The target is RuvC from a member of the Nocardioidaceae, an enzyme that cuts Holliday junctions, the four-way DNA crossings formed during recombination. The sequence may cover only one domain of it. The binder is a 70-residue miniprotein: a long, acidic loop region followed by two helices.

Target sequence: MLRVLGANATAGTLWFVIADDAVLSTPDTVSFQLASGKSRSDALRAGADELAAFLQRHKVDRVALAEPQPTQTTYQSLLGRMTVEIVLEFGASAVGIELERVSRQRIKASLGLDGRGSTSDFAKTYIDEPLAPHWTKKRDVAAMAALACS

Starting binder sequence: GDDDDDDDDFFDFDDDDDWDDEDDDDDSEPSAAEAKRAFALYKKARRIFESLPNTSSLESVFELIMKIIN

This is the structural model for those sequences.
Amino acid sequence: MLRVLGANATAGTLWFVIADDAVLSTPDTVSFQLASGKSRSDALRAGADELAAFLQRHKVDRVALAEPQPTQTTYQSLLGRMTVEIVLEFGASAVGIELERVSRQRIKASLGLDGRGSTSDFAKTYIDEPLAPHWTKKRDVAAMAALACS
Amino acid sequence: GDDDDDDDDFFDFDDDDDWDDEDDDDDSEPSAAEAKRAFALYKKARRIFESLPNTSSLESVFELIMKIIN
Repeated sequence: MLRVLGANATAGTLWFVIADDAVLSTPDTVSFQLASGKSRSDALRAGADELAAFLQRHKVDRVALAEPQPTQTTYQSLLGRMTVEIVLEFGASAVGIELERVSRQRIKASLGLDGRGSTSDFAKTYIDEPLAPHWTKKRDVAAMAALACS
Repeated sequence: GDDDDDDDDFFDFDDDDDWDDEDDDDDSEPSAAEAKRAFALYKKARRIFESLPNTSSLESVFELIMKIIN
């Protein structure tokens, strides 16, 4: 049984879904942001530690991090997105958990999807029961990434 | 309101409220050229990050990425 954490970043927030043998579920924390009341260095270190602990307590075997949508990428969101993605990568590395970045094309190929649309568009028909909270354009993409690596 | 986002909570209906949170991120409306350029910058930053020694500190990586993107 392979437990994959799907992750998707929007600006400075990571969104999460767990796929456990392709069965989707919600971890105890649906999202992650850097703390805003600390120095930069303290916030980064605390974030990596928090994510490492999160990965271990959910017994995650692999992280599937969705790449940004090529047509929806903005300059304003890039720094926040890269920051939380990198913090997750440091957290996963600290506990020896493999992390893969997953493109929209990889998701389509892995799941046998055809046609045009964003990953969120594909999720609307591929996943029968959306999870709450924060599904559309957030956790639905995380779920698709996890399924593609399952 | 009476619009589509009043379905509450997760209950399939409540996901609409969560959508409002996403809209606040203001990630809509890039032109195709802007999105292509931003995505290319993301990929460049990613390659630079992946080329760094694995002994690099989080803070030093963040500072480098900040300079690349800003």

The site has a nonpolar center on the target's helices, built from Leu44, Leu78, Leu79, Met82, Ile86, Val87 and Phe90. Charged residues surround it, among them Arg40, Arg45, Glu85, Glu89 and Arg101, and a loop from Glu67 to Thr74 forms one edge. The binder laid both of its helices across this surface.

Every structure and every verdict on binding here was computed by a model that judges predicted interfaces; nothing was measured. Each candidate altered the current parent and took its place only if predicted affinity was higher.

### Candidate 1: Leu41 and Ala45

This candidate had tyrosine in place of Leu41 and tryptophan in place of Ala45, both on the binder's first helix. Leu41 had packed against the target's Tyr75 and Leu78, while Ala45 only grazed Met82. Predicted affinity was lower, so the parent stayed. The model could not place the new side chains reliably. Both replacements were much bulkier, and crowding may be why.

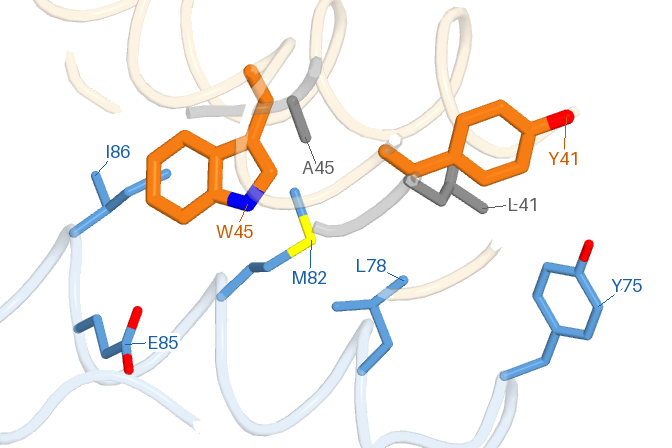
Tyrosine at 41 and tryptophan at 45 near the target's Tyr75, Leu78 and Met82, with the old side chains gray, the new ones orange and the target's residues blue. Each close-up shows one of several predicted models, with close polar atoms joined by dashes; only those that persist from model to model count as bonds in the text.

### Candidate 2: Phe49, Leu58 and Ile65

Here tyrosine stood in place of Phe49, asparagine in place of Leu58 and proline in place of Ile65. The old residues covered the nonpolar center: Phe49 on the target's Ile86, Glu89 and Phe90, Leu58 on Leu44, Val87 and Phe90, and Ile65 on Met82 and Ile86. Predicted affinity was much lower, and the parent was kept. No trustworthy interface emerged. Polar asparagine suits a greasy surface poorly and proline tends to break helices, so either could have contributed.

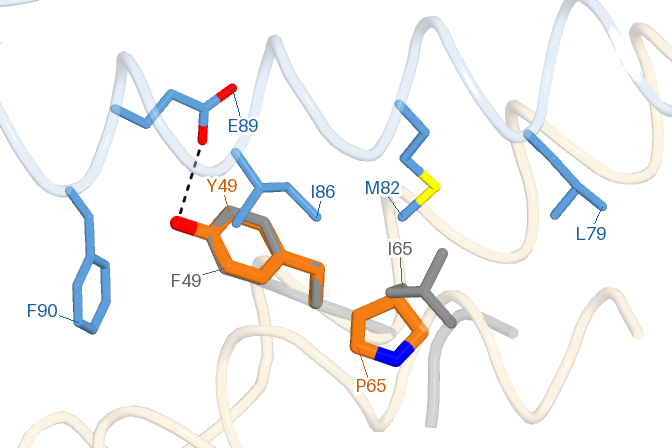
Tyrosine at 49 and proline at 65 near the target's Met82, Ile86, Glu89 and Phe90.

### Candidate 3: Glu22 and Ala38

Tyrosine came in place of Glu22, a loop residue with slight contact to the target's Lys137 and Lys138. Histidine came in place of Ala38, which sat on Thr73 and Thr74 of the target. The result was lower predicted affinity, leaving the parent unchanged. The new contacts could not be assigned with confidence. Histidine is far larger than alanine, which may have been awkward against the threonine loop.

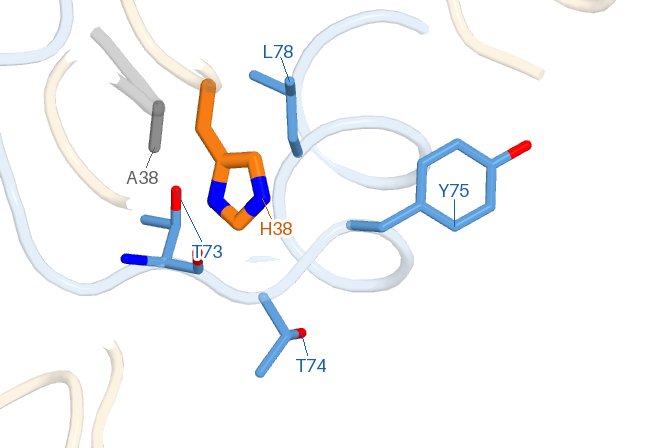
Histidine in place of Ala38 near the target's Thr73, Thr74, Tyr75 and Leu78.

### Candidate 4: Pro53 and Leu58

This pair was leucine in place of Pro53, which had no lasting contact with the target, and isoleucine in place of Leu58, which packed on Leu44, Val87 and Phe90. Predicted affinity was higher, and this candidate became the parent. Leu53 now reached the target's Glu89, Phe90 and Ser93, and Ile58 kept its old contacts while adding Ile86. Elsewhere, Glu59 lost a hydrogen bond to Ser41. The extra nonpolar contact probably helped, though the two replacements were not separated.

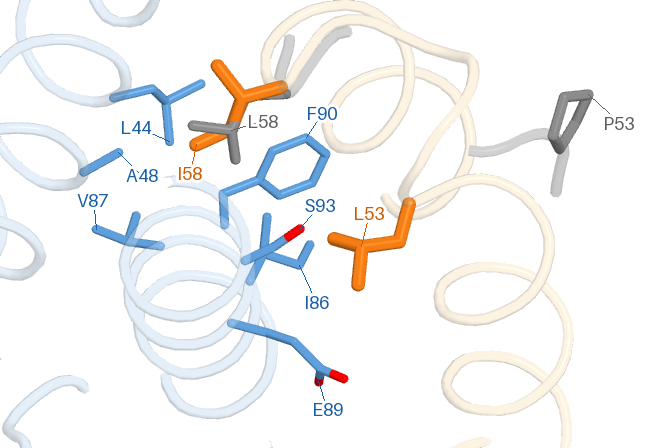
Leucine at 53 and isoleucine at 58 near the target's Leu44, Ile86, Val87, Glu89, Phe90 and Ser93.

### Candidate 5: Phe62 and Ile65

Aspartate took the place of Phe62, which had packed on the target's Arg40, Leu44 and Thr83. Valine took the place of Ile65, which touched Met82 and Ile86. Predicted affinity was lower and the parent stood. Asp62 formed a salt bridge with Arg40 but lost Thr83, while Val65 kept both of its partners. The new charge pair apparently did not make up for the lost aromatic bulk.

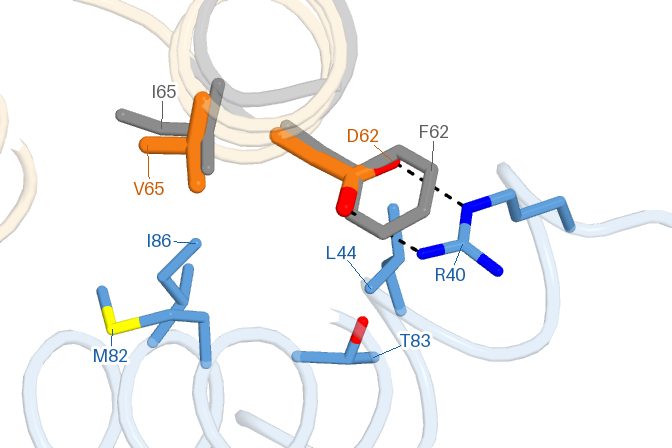
Aspartate at 62 and valine at 65 near the target's Arg40, Leu44, Met82, Thr83 and Ile86.

### Candidate 6: Phe11 and Phe62

Tryptophan replaced Phe11, a loop residue resting on the target's Gln69 and Ser118, and leucine came in place of Phe62, still in contact with Arg40, Leu44 and Thr83. Predicted affinity was much lower; the parent remained. Trp11 made only faint contact with Arg116. Leu62 gave up Arg40 but gained Ile86. The pose also moved, costing Ala38 its contacts with Thr73 and Thr74. That loss fits the drop, but does not show which replacement caused it.

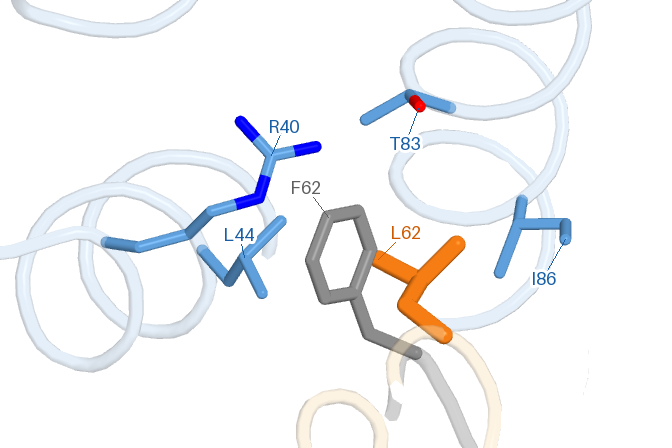
Leucine in place of Phe62 near the target's Arg40, Leu44, Thr83 and Ile86.

### Candidate 7: Phe11, Glu22 and Phe39

Three replacements came together: leucine in place of Phe11, glutamine in place of Glu22 and serine in place of Phe39. Phe11 touched the target's Gln69 and Ser118, Glu22 had no lasting contact, and Phe39 packed on Pro68, Pro70 and Thr73. With predicted affinity much lower, the parent was retained. Leu11 lost its contacts, Gln22 only grazed Gln72, and Ser39 kept a trace of Pro70. Small, polar serine probably could not replace phenylalanine's cover over the prolines.

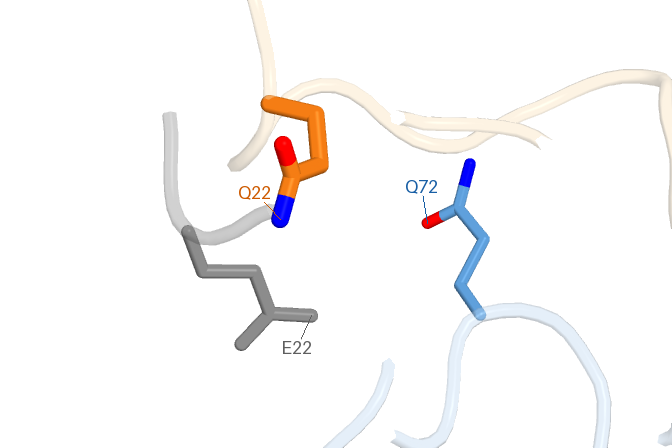
Glutamine in place of Glu22 near the target's Gln72, with the old binder laid onto the new pose.

### Candidate 8: Ser56 and Glu59

Alanine stood in place of Ser56, which lightly met the target's Phe90, and aspartate in place of Glu59, which packed on Ser41 and formed a salt bridge with Arg45. Predicted affinity was probably lower, and the parent was not replaced. Ala56 behaved like the serine. Asp59 kept the salt bridge and even gained a hydrogen bond to Ser41, so the contacts do not explain the apparent decline.

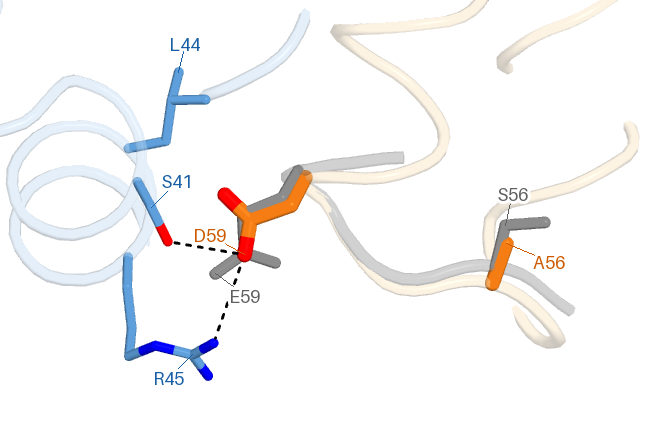
Alanine at 56 and aspartate at 59 near the target's Ser41, Leu44 and Arg45.

### Candidate 9: Phe11 and Phe49

Leucine came in place of both Phe11, on the target's Gln69 and Ser118, and Phe49, on Ile86, Glu89 and Phe90. Predicted affinity was higher, making this the new parent. Leu11 had no lasting contact, but Leu49 held all three of its partners. Tyr42 gained a hydrogen bond to Arg101, and Phe62 reached Ile86. Leucine evidently preserved the nonpolar packing at 49, though the gain cannot be credited to either replacement alone.

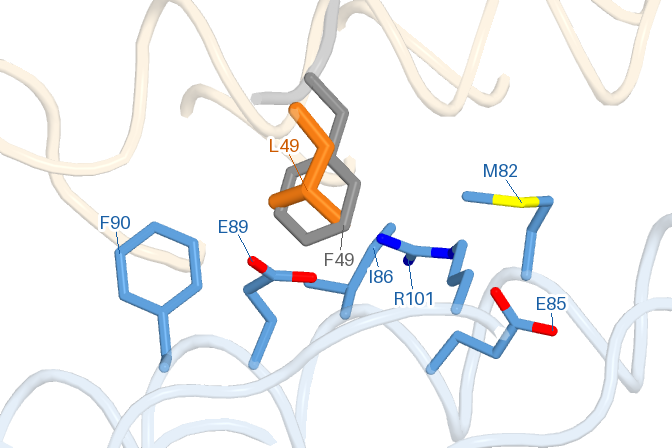
Leucine in place of Phe49 near the target's Met82, Ile86, Glu89, Phe90 and Arg101.

### Candidate 10: Ala38 and Val61

This candidate carried arginine in place of Ala38, which touched the target's Thr73 and Thr74, and isoleucine in place of Val61, which packed on Phe90. Predicted affinity was much lower, so the parent held. The model gave no dependable view of either new side chain. Arginine's size and charge may have been hard to fit where alanine had sat.

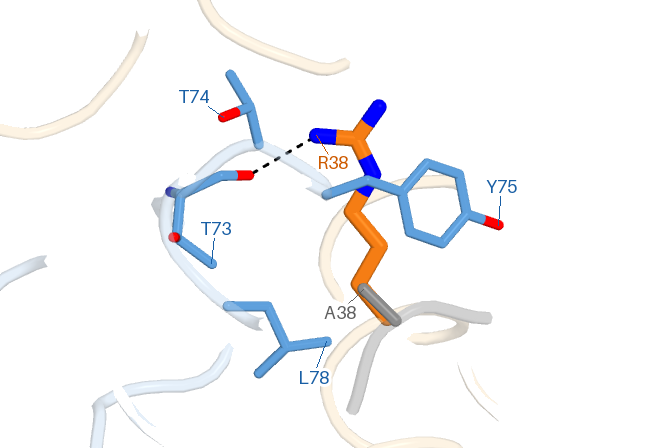
Arginine in place of Ala38 near the target's Thr73, Thr74, Tyr75 and Leu78.

### Candidate 11: Ala38, Leu41 and Leu53

Arginine came in place of Ala38, isoleucine in place of Leu41 and arginine in place of Leu53. The originals touched, in turn, the target's Thr73 and Thr74; Tyr75 and Leu78; and Glu89, Phe90 and Ser93. Predicted affinity was lower, and the parent carried on. Arg38 hydrogen-bonded to the backbone of Thr73, and Arg53 formed a salt bridge with Glu89. Yet Ile41 lost Tyr75, and Tyr42 lost its hydrogen bond to Arg101. Those losses may have outweighed the new polar contacts.

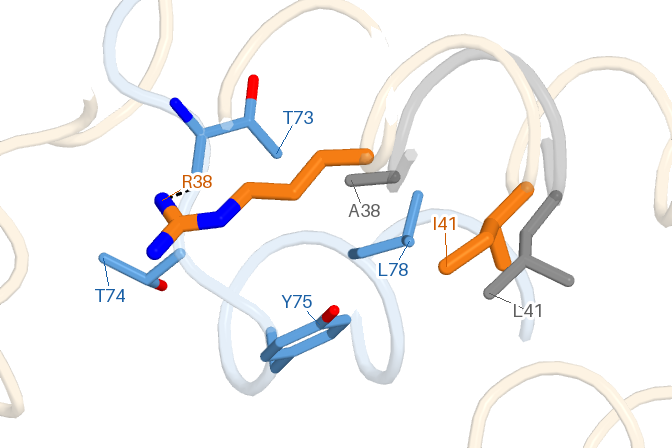
Arginine at 38 and isoleucine at 41 near the target's Thr73, Thr74, Tyr75 and Leu78.

### Candidate 12: Asp21 and Glu29

Two loop acids changed: lysine in place of Asp21, which lay against the target's Lys137, and threonine in place of Glu29, which had no lasting contact. Predicted affinity was essentially unchanged, and the parent was kept. Neither new residue held on to the target. Lysine would be expected to repel Lys137, but this edge contact seems to have mattered little.

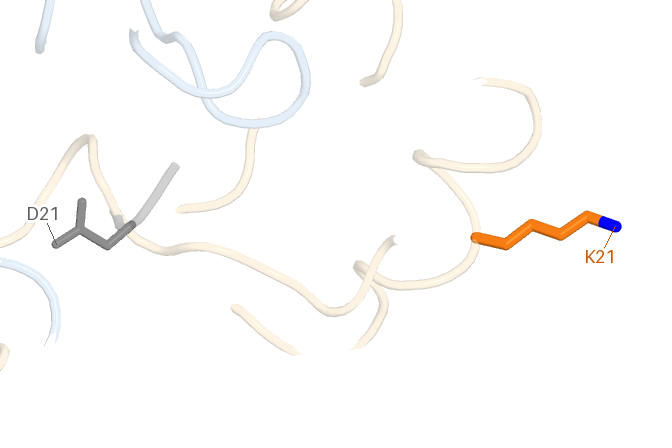
Lysine in place of Asp21, with the old binder laid onto the new pose and no target residue close enough to draw.

### Candidate 13: Arg37, Leu41 and Ile69

Phenylalanine came in place of Arg37 and of Leu41, and valine in place of Ile69. Arg37 just brushed the target's Tyr75, Leu41 packed on Tyr75 and Leu78, and Ile69 covered Leu78, Leu79 and Met82. Predicted affinity was much lower; the parent survived. Phe37 found no lasting partner, Phe41 met only Met82, and Val69 only Tyr75. The shifted pose also lost Ala38's threonine contacts. Poorer nonpolar cover over Leu78 and Leu79 is a likely cause.

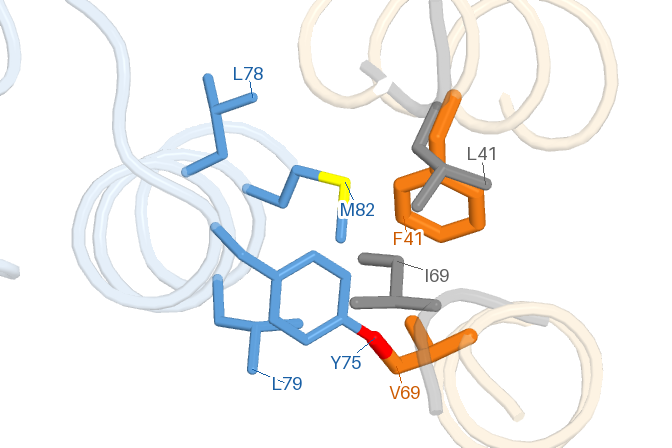
Phenylalanine at 41 and valine at 69 near the target's Tyr75, Leu78, Leu79 and Met82.

### Candidate 14: Leu53 and Val61

Lysine was put in place of Leu53, which packed on the target's Glu89, Phe90 and Ser93, and alanine in place of Val61, which packed on Phe90. Predicted affinity barely differed, so the parent stayed. Lys53 let go of Ser93 but formed a salt bridge with Glu89, and Ala61 still touched Phe90. The new charge pair may have offset the lost nonpolar surface.

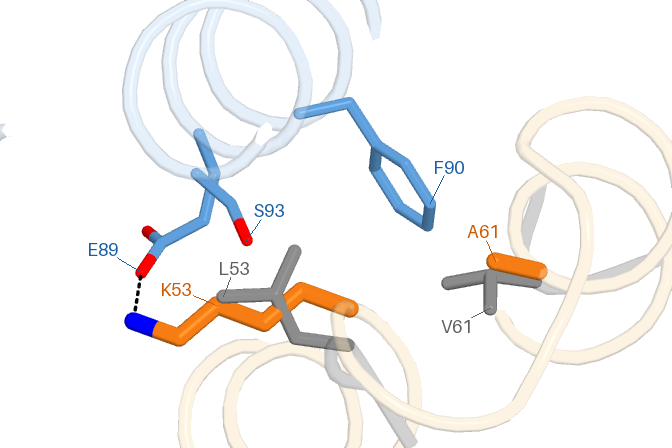
Lysine at 53 and alanine at 61 near the target's Glu89, Phe90 and Ser93.

### Candidate 15: Glu22 and Ala35

Alanine came in place of Glu22, which skimmed the target's Gln72 and Lys137, and lysine in place of Ala35, which packed on Thr71. Predicted affinity was about level with the parent's, and the parent remained. Ala22 lost its faint contacts. Lys35 still packed on Thr71 and hydrogen-bonded to its backbone, a polar gain that perhaps only balanced the cost of holding a flexible side chain in place.

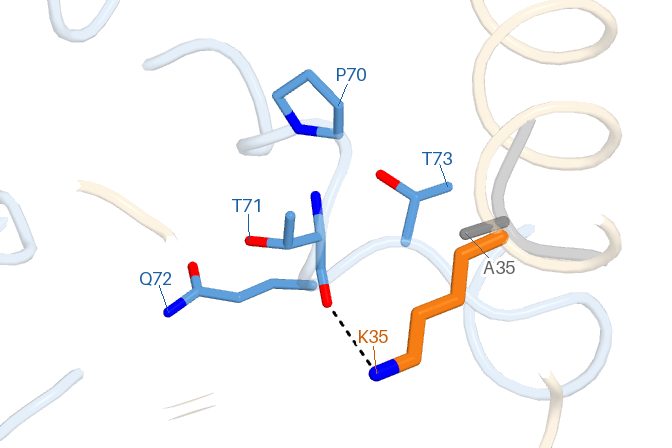
Lysine in place of Ala35 near the target's Pro70, Thr71, Gln72 and Thr73.

### Candidate 16: Asp7 and Asp9

Asparagine in place of Asp7 and serine in place of Asp9 each removed a negative charge from the binder's loop region. Neither aspartate had a lasting contact with the target. Predicted affinity was practically the same, and the parent was not replaced. The new residues made no lasting contact either, which fits the flat result.

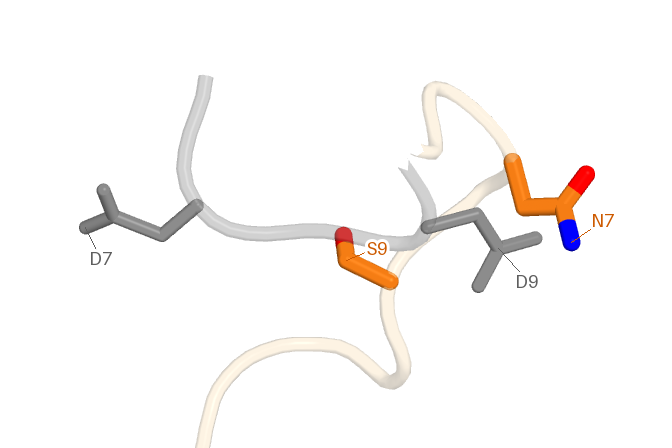
Asparagine at 7 and serine at 9, with the old binder laid onto the new pose and no target residue close enough to draw.

### Candidate 17: Asp17, Asp27 and Arg46

Glutamate came in place of Asp17, alanine in place of Asp27 and valine in place of Arg46. The two aspartates had no lasting contacts. Arg46 formed a salt bridge with the target's Glu67 but also lay against Arg101, a like charge. Predicted affinity was higher, and this candidate became the parent. Val46 still packed on Arg101, while the binder's Lys43 took over the salt bridge with Glu67. Relief from the repulsion at Arg101 may have helped, though the three replacements were not tested apart.

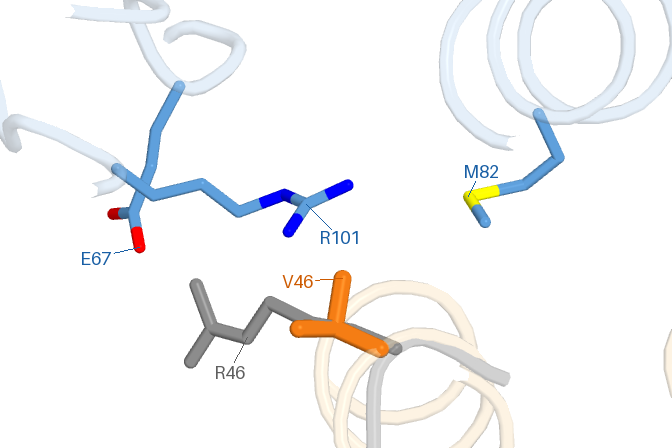
Valine in place of Arg46 near the target's Glu67, Met82 and Arg101.

### The final design

Candidate 17 was the overall best, with predicted affinity much higher than the starting design's. It combined the replacements from candidates 4, 9 and 17.

Final binder sequence: GDDDDDDDDFLDFDDDEDWDDEDDDDASEPSAAEAKRAFALYKKAVRILESLLNTSSIESVFELIMKIIN

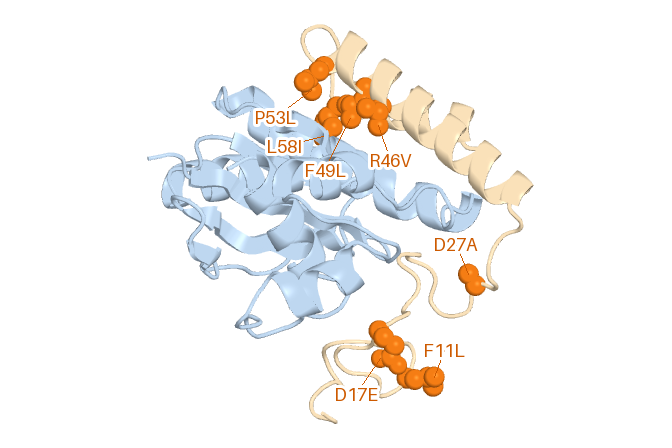
The whole final complex, with the target pale blue, the binder pale orange and the side chains that differ from the start shown as orange spheres.

### What this target wants from a binder

The predictions favor a nonpolar core across both binder helices. Leu41, Leu49, Leu53, Ile58, Phe62, Ile65 and Ile69 cover the target's surface from Tyr75 to Phe90, along with Leu44. Leucine at 49 and isoleucine at 58 both arrived in improved candidates. Position 53 is more forgiving, since lysine there, paired with alanine at 61, left the prediction unchanged. Phe39 looks valuable over Pro68 and Pro70.

Near the target's Thr73 and Thr74, small Ala38 is the safer choice: every candidate with histidine or arginine there fell, though always alongside other changes. Around the core, charge should be matched. Lys43 faces Glu67, Glu50 faces Arg101, and Glu59 faces Arg45, while Tyr42 hydrogen-bonds to Glu85 and Arg101. A positive side chain at 46, close to Arg101, is best avoided.

The predictions advise against polar groups or proline in the core, and against trading its side chains for bulkier ones at 41. Changes at loop positions 7 and 9 made no visible difference. Because nearly every candidate mixed several replacements, these remain leanings for each position, not isolated effects.